Designing a nanobody against a helix-turn-helix regulator

The target is a helix-turn-helix transcriptional regulator from Puniceicoccales.

Target sequence: MSNFSEVVREFVQRRGLTGSQLAEDIGLSAVAVSRIVTGQSKPRQVTLSRLMKRLCTSKEEEQMLIAAYESKGVEDLPLAPIVSEAANAQAEEERVRRFMEVKAQSIAFKRSVARELDKLGIPYRQEVIEKLVVTDFLLELGERRIALECKYNLHRDLEKSVISARLIREQFHCDQVYIVVPFYDEEGDSLDCEEEIRILPLQDLAEAINLENNE

Starting nanobody, numbered sequentially along the chain: QVQLQESGGGLVQAGGSLRLSCAASGHTFSIVVMGWFRQAPGKEREFVGAILRISPGTSYADSVKDRFTISRDNAKNTVYLEMNNLKPEDTAVYYCAAADDFLSLFRDPSGWDYWGQGTQVTVSS

Predicted complex (target, then binder):
């Protein structure tokens, strides 16, 4: 079924991992892993990403894990009723499919950003982790540090994206954080935040990076 | 392999409205963006608008902003172009396009992987 802890346990079994081995591989304590696999806690997005990378070997498995994670927070509300009827199974399967499609698009978008950086000849590091904070791309341009945070679906949660960018800026000591998007409405309001956090559509990425590189 | 088929073109009076459809078939799972271009006689193919396949993100050419709307029906693998307040300058063959990769130069036709055959839209004064 789509209970997150059940899917995690199934995939751990498929990979032949012990709980301690999983904990070591994804940088968590054994207690934290135990709480995840028993359904006592729901991992944050950073931990979810590490779980997916360690446990999934196919798009189908990624789809199952993400769908279970996003199942309306049923696991986050232990008093919630069971969602396991046949009609609910059909609706849940549709929800899983849609979630997986969005996730696949987000991964494809990050690849497109990486390709643009490669074309520019700019050295970068991907998926950089420091003390529970993750950034999609970290660029060292002379004395400047630039982070890129890729958001395929920005308008869904602009405030959370800004909060995430602030954490990245502080943790990685960045001179600039760009929230990179596929499209950006030029008539939309600018971010109500620091000038060191800006929305950057993919079409402007090359220009922005070249300007940063010359400073 | 992806096939795109436009429909809904025709003759309409200035100020009128028209809705174009583009049905996608084949290996549509790989598509990340779909869009519309148009080509008037003797002119180059120009960008009209684009939509992300899954998320509601859209982008439009300035000339059609606030008059045209792109939407989609994922169950039918179909993208629509709603054209309102049509002008004679909108007369063109309208092409549906799709791509397997996000494009930094999405307004340039050369980056798009798949194209329909086009549907004629004629706006009379």
């Amino acid at each position: 079924m789509s209970n997150f802890s059940e899917v995690v346990r199934e995939f751990v079994q498929r990979r032949g991992l012990t709980g301690s081995q999983l904990a070591e591989d994804i940088g968590l304590s054994a207690v934290a892993v135990s709480r995840i696999v028993t359904g006592q806690s729901k991992p944050r997005q950073v931990t979810l990403s590490r779980l997916m990378k360690r446990l999934c070997t196919s798009k189908e498995e990624e789809q199952m894990l993400i769908a279970a994670y996003e199942s309306k927070g049923v696991e986050d509300l232990p008093l919630a009723p069971i969602v396991s009827e046949a009609a609910n199974a059909q609706a849940e399967e549709e929800r899983v499919r849609r979630f997986m499609e969005v996730k696949a698009q987000s991964i494809a978008f990050k690849r497109s950003v990486a390709r643009e950086l490669d074309k520019l000849g700019i050295p970068y590091r991907q998926e950089v982790i420091e003390k529970l904070v993750v950034t999609d791309f970290l660029l060292e341009l002379g004395e400047r540090r630039i982070a890129l945070e890729c958001k395929y679906n920005l308008h869904r949660d602009l405030e959370k994206s800004v909060i995430s960018a602030r954490l990245i800026r502080e943790q990685f000591h960045c001179d600039q954080v760009y929230i990179v998007v596929p499209f950006y409405d030029e008539e939309g309001d600018s971010l109500d935040c620091e000038e060191e956090i800006r929305i950057l559509p993919l079409q402007d990425l090359a220009e922005a990076i070249n300007l940063e590189n010359n400073e | 392999q992806v096939q795109l088929q436009e429909s809904g073109g025709g003759l309409v009076q200035a100020g009128g409205s028209l809705r174009l459809s583009c049905a996608a078939s084949g290996h549509t799972f790989s598509i990340v963006v779909m869009g519309w271009f148009r080509q008037a006689p003797g002119k180059e193919r120009e960008f009209v608008g684009a939509i992300l396949r899954i998320s509601p993100g859209t982008s439009y050419a300035d000339s059609v902003k606030d008059r045209f709307t792109i939407s989609r029906d994922n169950a039918k693998n179909t993208v629509y172009l709603e054209m309102n307040n049509l002008k004679p300058e909108d007369t063109a063959v309208y092409y549906c396009a799709a791509a397997d990769d996000f494009l930094s130069l999405f307004r340039d036709p050369s980056g798009w992987d798949y194209w329909g055959q086009g549907t004629q839209v004629t706006v009379s004064s």

All structures and binding outcomes here are computed predictions, not measurements.

The first trial is I54V, in the nanobody's CDR2 loop, where Ile54 rests against the target's helical Glu101, Val102 and Gln105. The change is predicted to be neutral, so the starting sequence remains the working design. Valine keeps those partners and adds packing and a backbone hydrogen bond with target Tyr152, suggesting that isoleucine's extra carbon is dispensable.

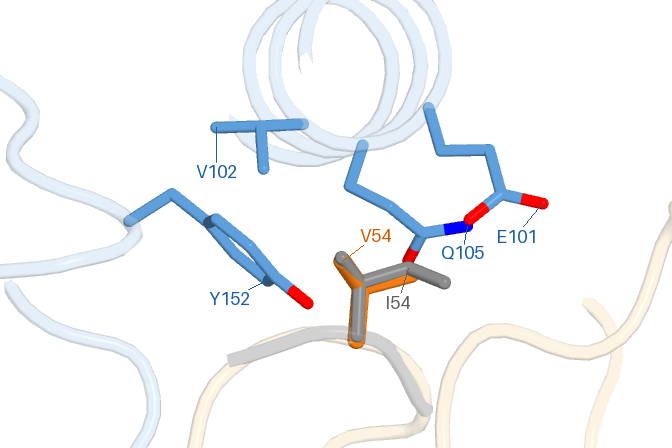
I54V, with the old side chain in gray, the new one in orange, and target Glu101, Val102, Gln105 and Tyr152 in blue. In every panel, a dashed line is a polar contact in that particular model; a bond that most other predictions lack is treated as absent in the text.

V33L lengthens a CDR1 side chain that touches Phe183 in a target loop. It scores about the same and is set aside. Leucine meets the same ring and finds no new partner.

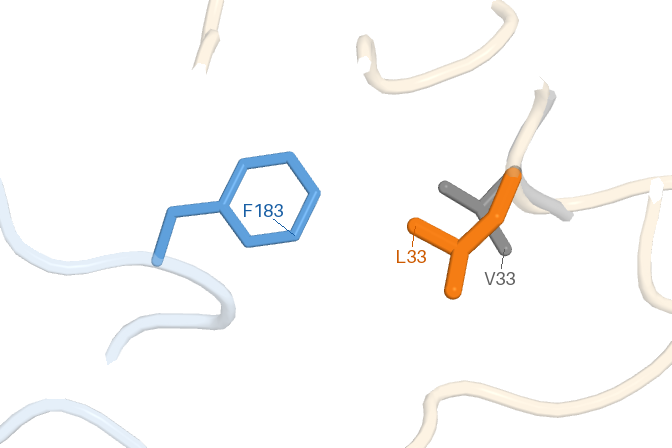
V33L beside target Phe183.

F102S alters CDR3, where Phe102 lies among the target's Ala108, Phe109, Ser112, Tyr152 and Pro182, with a backbone hydrogen bond to Ser112. The change is predicted to destabilize the complex greatly and is dropped. The variant cannot be placed reliably, probably because a small, polar serine cannot fill this largely hydrophobic site.

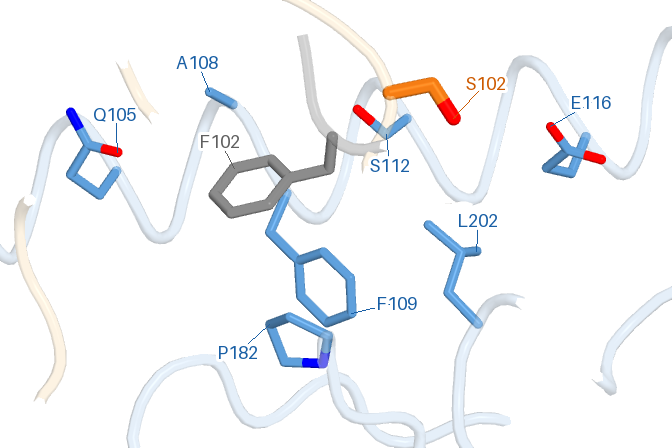
F102S overlaid on the earlier pose, near target Ala108, Phe109, Ser112 and Pro182.

F102H puts a different ring among the same target residues. This too is predicted to impair binding severely, and phenylalanine stays. Again no dependable pose emerges. Histidine is aromatic but smaller and more polar, so the site seems to need hydrophobic bulk.

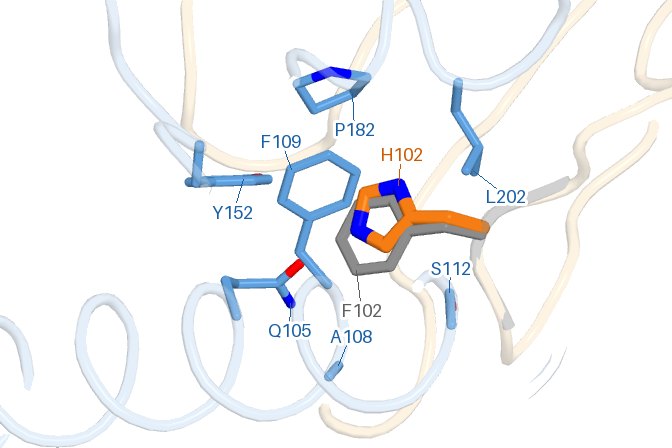
F102H among target Ala108, Phe109, Ser112, Tyr152 and Pro182.

The next trial combines R53T, I54V, S55T and S59T in CDR2. Arg53 grazes target Glu101, Gln105 and Tyr152, Ile54 lies against the helix, Ser55 hydrogen-bonds to target Tyr152 and Asn153, and Ser59 touches target Phe183. The set is predicted to improve binding greatly and becomes the working design.

The nanobody shifts its position. Its Thr55 now touches target Val102 and trades the Asn153 hydrogen bond for another to Tyr152, while its Val54 gains a backbone bond to target Arg98. Binder Thr53 only brushes the target, and Thr59 keeps the Phe183 contact. In CDR1, Phe29 reaches target Cys56, Thr57 and Ser58, while Ile31 loses a backbone bond to target Gln105. Threonine's added methyl may improve the fit, but no single change can be credited, and I54V alone was neutral.

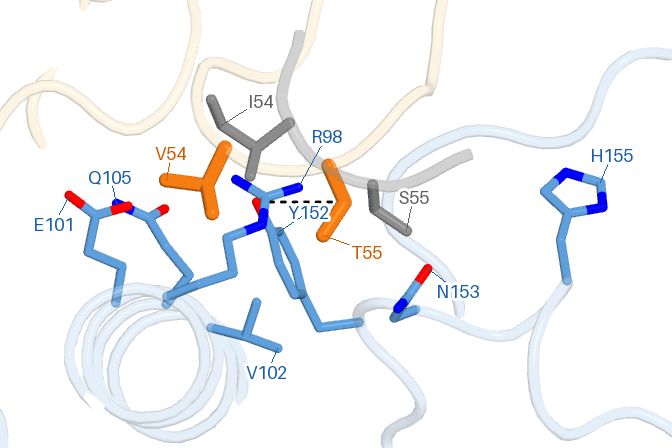
I54V and S55T with target Arg98, Val102, Gln105, Tyr152 and Asn153.

F29Y, L52I, L103Y and F106Y span all three binding loops. Binder Phe29 covers target Cys56 through Lys59 and Glu62, and binder Leu52 meets target Tyr152, Pro182 and Phe183. In CDR3, Leu103 skims target Leu202, and Phe106 touches target Phe183 and Gln203. The combination is far inferior by the score and is discarded. With no trustworthy pose, the effects of the added hydroxyls, bulk and altered branching cannot be separated.

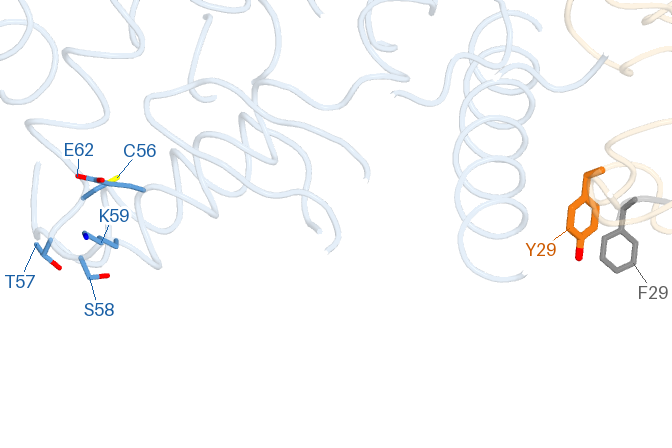
F29Y beside target Cys56, Thr57, Ser58, Lys59 and Glu62.

F29S removes the CDR1 ring from that patch around target Thr57. The change is predicted to be deleterious and is not kept. Serine makes no lasting contact, and hydrogen bonds disappear between binder Thr55 and target Tyr152 and between binder Asp100 and target Arg111. The ring may help steady this pose.

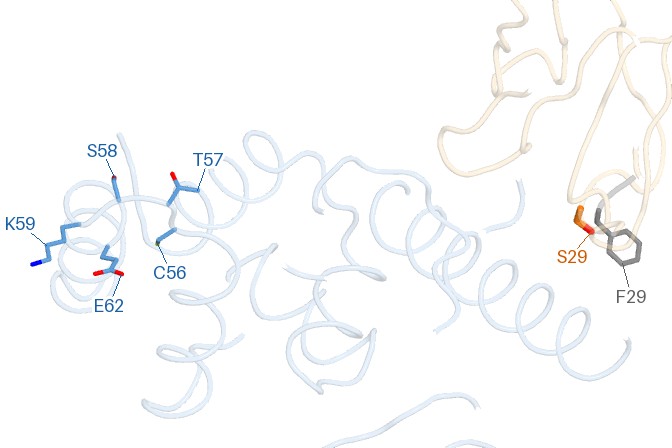
F29S with target Cys56 through Lys59 and Glu62.

S104G strips the side chain from a CDR3 serine that hydrogen-bonds to target Glu116 and touches Leu202. It is predicted to destabilize the complex sharply and is rejected. Glycine has no persistent partner on the target, and its flexible backbone may loosen the loop.

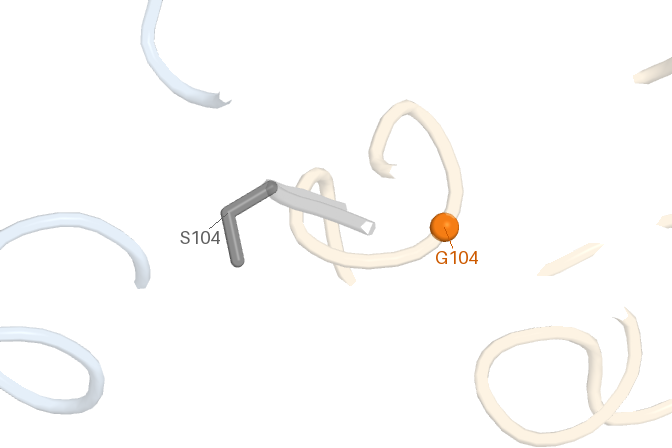
S104G, with the earlier binder overlaid on the new pose.

A50Y, I51M, V54R and T59S come together in CDR2. Ala50 and Thr59 contact target Phe183, Ile51 only just reaches it, and Val54 sits against target Glu101, Val102 and Gln105. Predicted binding is badly impaired, and none is kept. No reliable pose results. Tyrosine or arginine could crowd sites that held small side chains, though neither is tested alone.

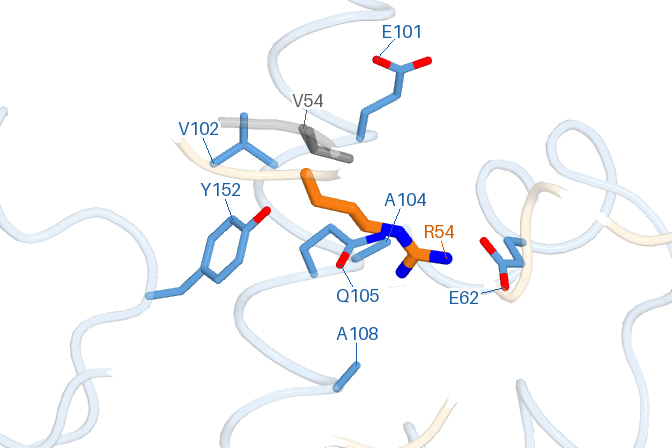
V54R overlaid on the earlier pose, near target Glu101, Val102, Gln105 and Tyr152.

Another set joins F29S, V54G, T59S and D100P. These binder positions touch, respectively, the target's Thr57 patch, the helix around Val102, Phe183 and, through a backbone hydrogen bond, Arg111. The set is predicted to be strongly deleterious and is dropped. Its placement is uncertain. F29S already costs something alone, while glycine removes packing surface and proline may distort CDR3.

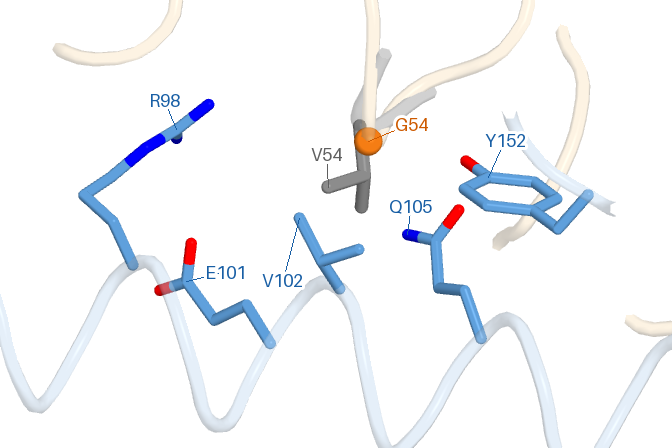
V54G with target Arg98, Glu101, Val102, Gln105 and Tyr152.

F29K swaps the ring on the target's Cys56 to Glu62 stretch for a positive charge. By the score it is far inferior, so Phe29 remains. Lysine finds no stable partner, and binder Asp100 loses its bond to target Arg111, although a close approach of like charges, binder Arg72 and target Arg98, also disappears. Repulsion from target Lys59 might explain why lysine fares worse than serine.

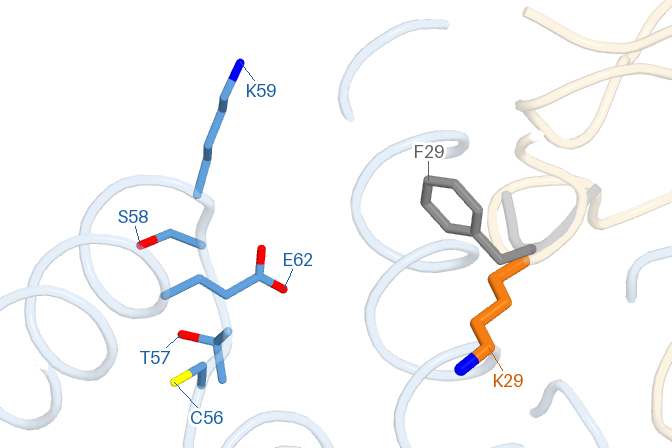
F29K near target Cys56 through Lys59 and Glu62.

S104A removes just the hydroxyl from the CDR3 serine beside target Glu116 and Leu202. It is predicted to stabilize the complex and enters the working design. Like glycine, alanine makes no lasting target contact, so contacts do not explain their opposite outcomes. Its methyl may favor a loop shape that glycine cannot hold. Elsewhere, target Arg98 loses both its backbone bond with binder Val54 and its unfavorable closeness to binder Arg72.

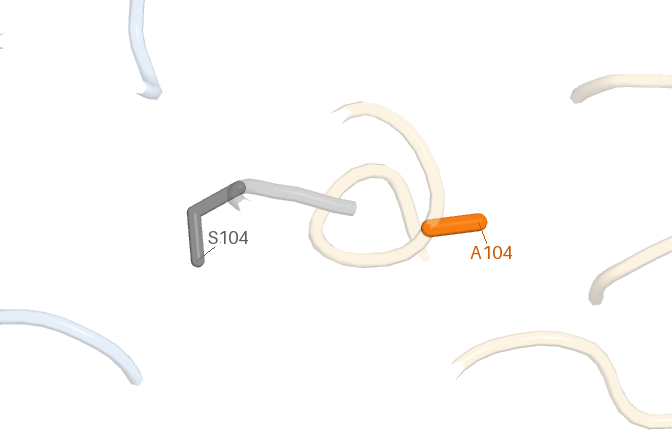
S104A, with the earlier binder superimposed on the new pose.

L52V shortens the CDR2 leucine that spans target Pro182 and Phe183. The change is predicted to impair binding greatly, and leucine is retained. Valine touches only Phe183, which suggests that this position needs the reach to cover both rings.

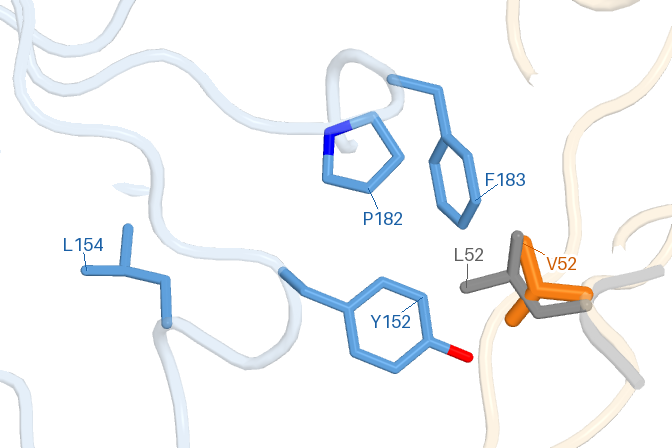
L52V with target Tyr152, Leu154, Pro182 and Phe183.

L105D replaces a CDR3 leucine that also lies on target Pro182 and Phe183. It is predicted to be highly deleterious and is discarded. Aspartate leaves the patch, probably because burying a charge against nonpolar rings is costly. Its loop neighbors rearrange: Phe102 and Ala104 gain packing, but Leu103 loses target Ser112 and Leu202, and binder Asp101 loses its hydrogen bond to Ser112.

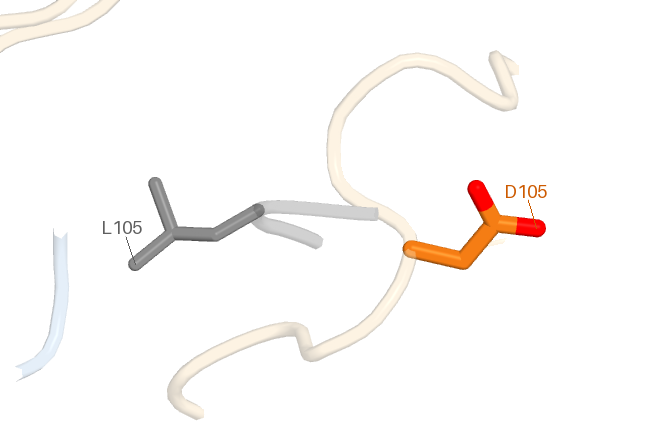
L105D, with the earlier binder overlaid on the new pose.

T59Y introduces a large ring where binder Thr59 meets target Phe183. The variant is far inferior by the score, and threonine stays. No convincing pose is found. Serine and threonine have both fitted here, so tyrosine is plausibly too big.

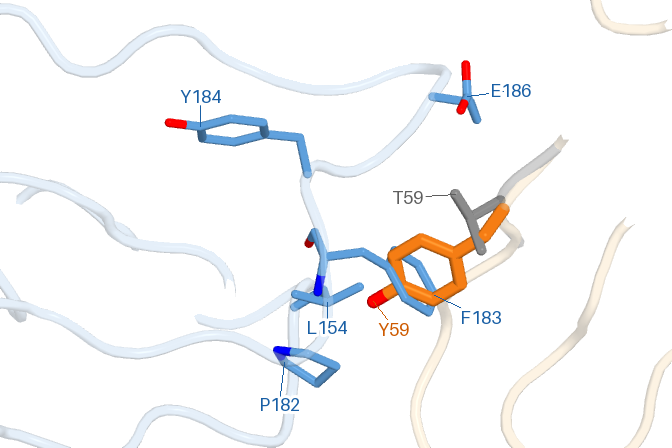
T59Y overlaid on the earlier pose, near target Pro182, Phe183, Tyr184 and Glu186.

T53E adds a negative charge at a CDR2 position that only brushes target Gln105. The predicted effect is neutral, and the working design is unchanged. Glutamate stays just as peripheral, which likely explains the tolerance. Backbone bonds return from binder Ile31 to target Gln105 and from binder Val54 to target Arg98, without evident benefit.

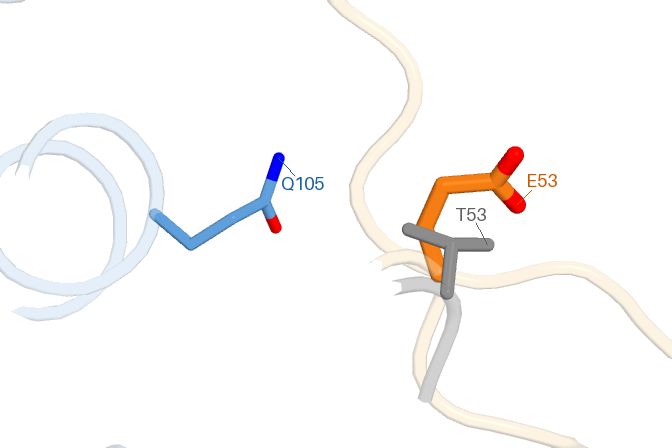
T53E beside target Gln105.

F106K replaces a CDR3 ring that now rests against target Glu116, Leu202 and Gln203. The change is predicted to be beneficial and is adopted. Lysine gives up Leu202, keeps the other partners and forms a salt bridge with Glu116, so a positive charge seems to suit this polar edge. Binder Phe29 loses its contacts with target Cys56, Thr57 and Ser58, suggesting that they are not essential in this design.

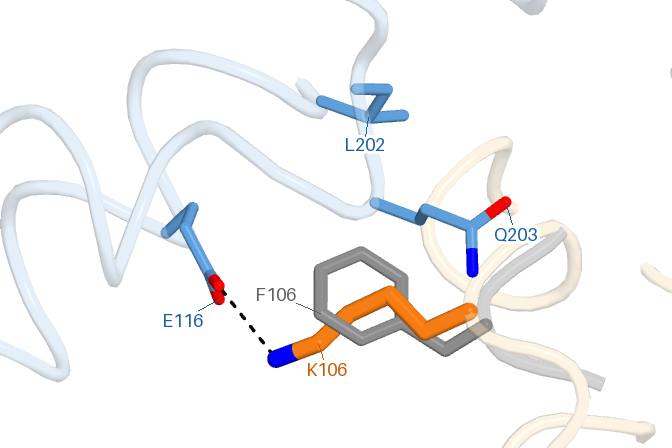
F106K with target Glu116, Leu202 and Gln203.

The best design overall carries R53T, I54V, S55T, S59T, S104A and F106K. It is far superior to the start by the score, and its interface is modelled with confidence.

Final sequence: QVQLQESGGGLVQAGGSLRLSCAASGHTFSIVVMGWFRQAPGKEREFVGAILTVTPGTTYADSVKDRFTISRDNAKNTVYLEMNNLKPEDTAVYYCAAADDFLALKRDPSGWDYWGQGTQVTVSS

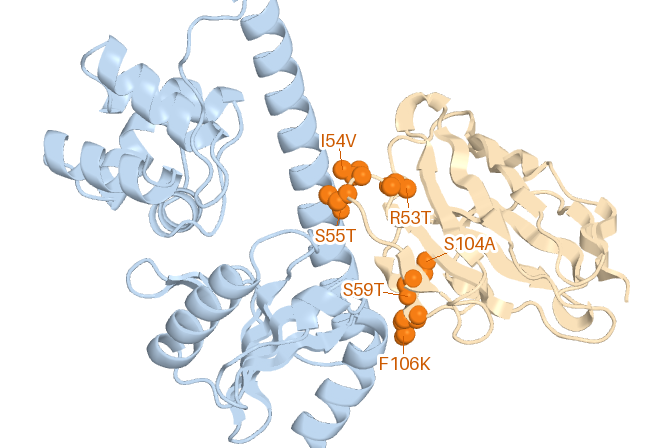
The final complex, with the target in pale blue, the binder in pale orange and the side chains that differ from the start as orange spheres.

The predictions favor a binder with a hydrophobic center: Phe102 against target Ala108, Phe109 and Tyr152, and Leu52 and Leu105 over target Pro182 and Phe183. Around it they favor compact CDR2 side chains, with Val54 on the helix, Thr55 bonding to target Tyr152 and Thr59 beside target Phe183, though these improved the design only as a group that included Thr53. In CDR3 they favor alanine at 104 and complementary charges, with binder Lys106 facing target Glu116 and the unchanged binder Asp101 facing target Arg115. They disfavor polar replacements at binder positions 102 and 105, a shorter side chain at 52, a bulky one at 59, glycine at 104, and serine or lysine at 29.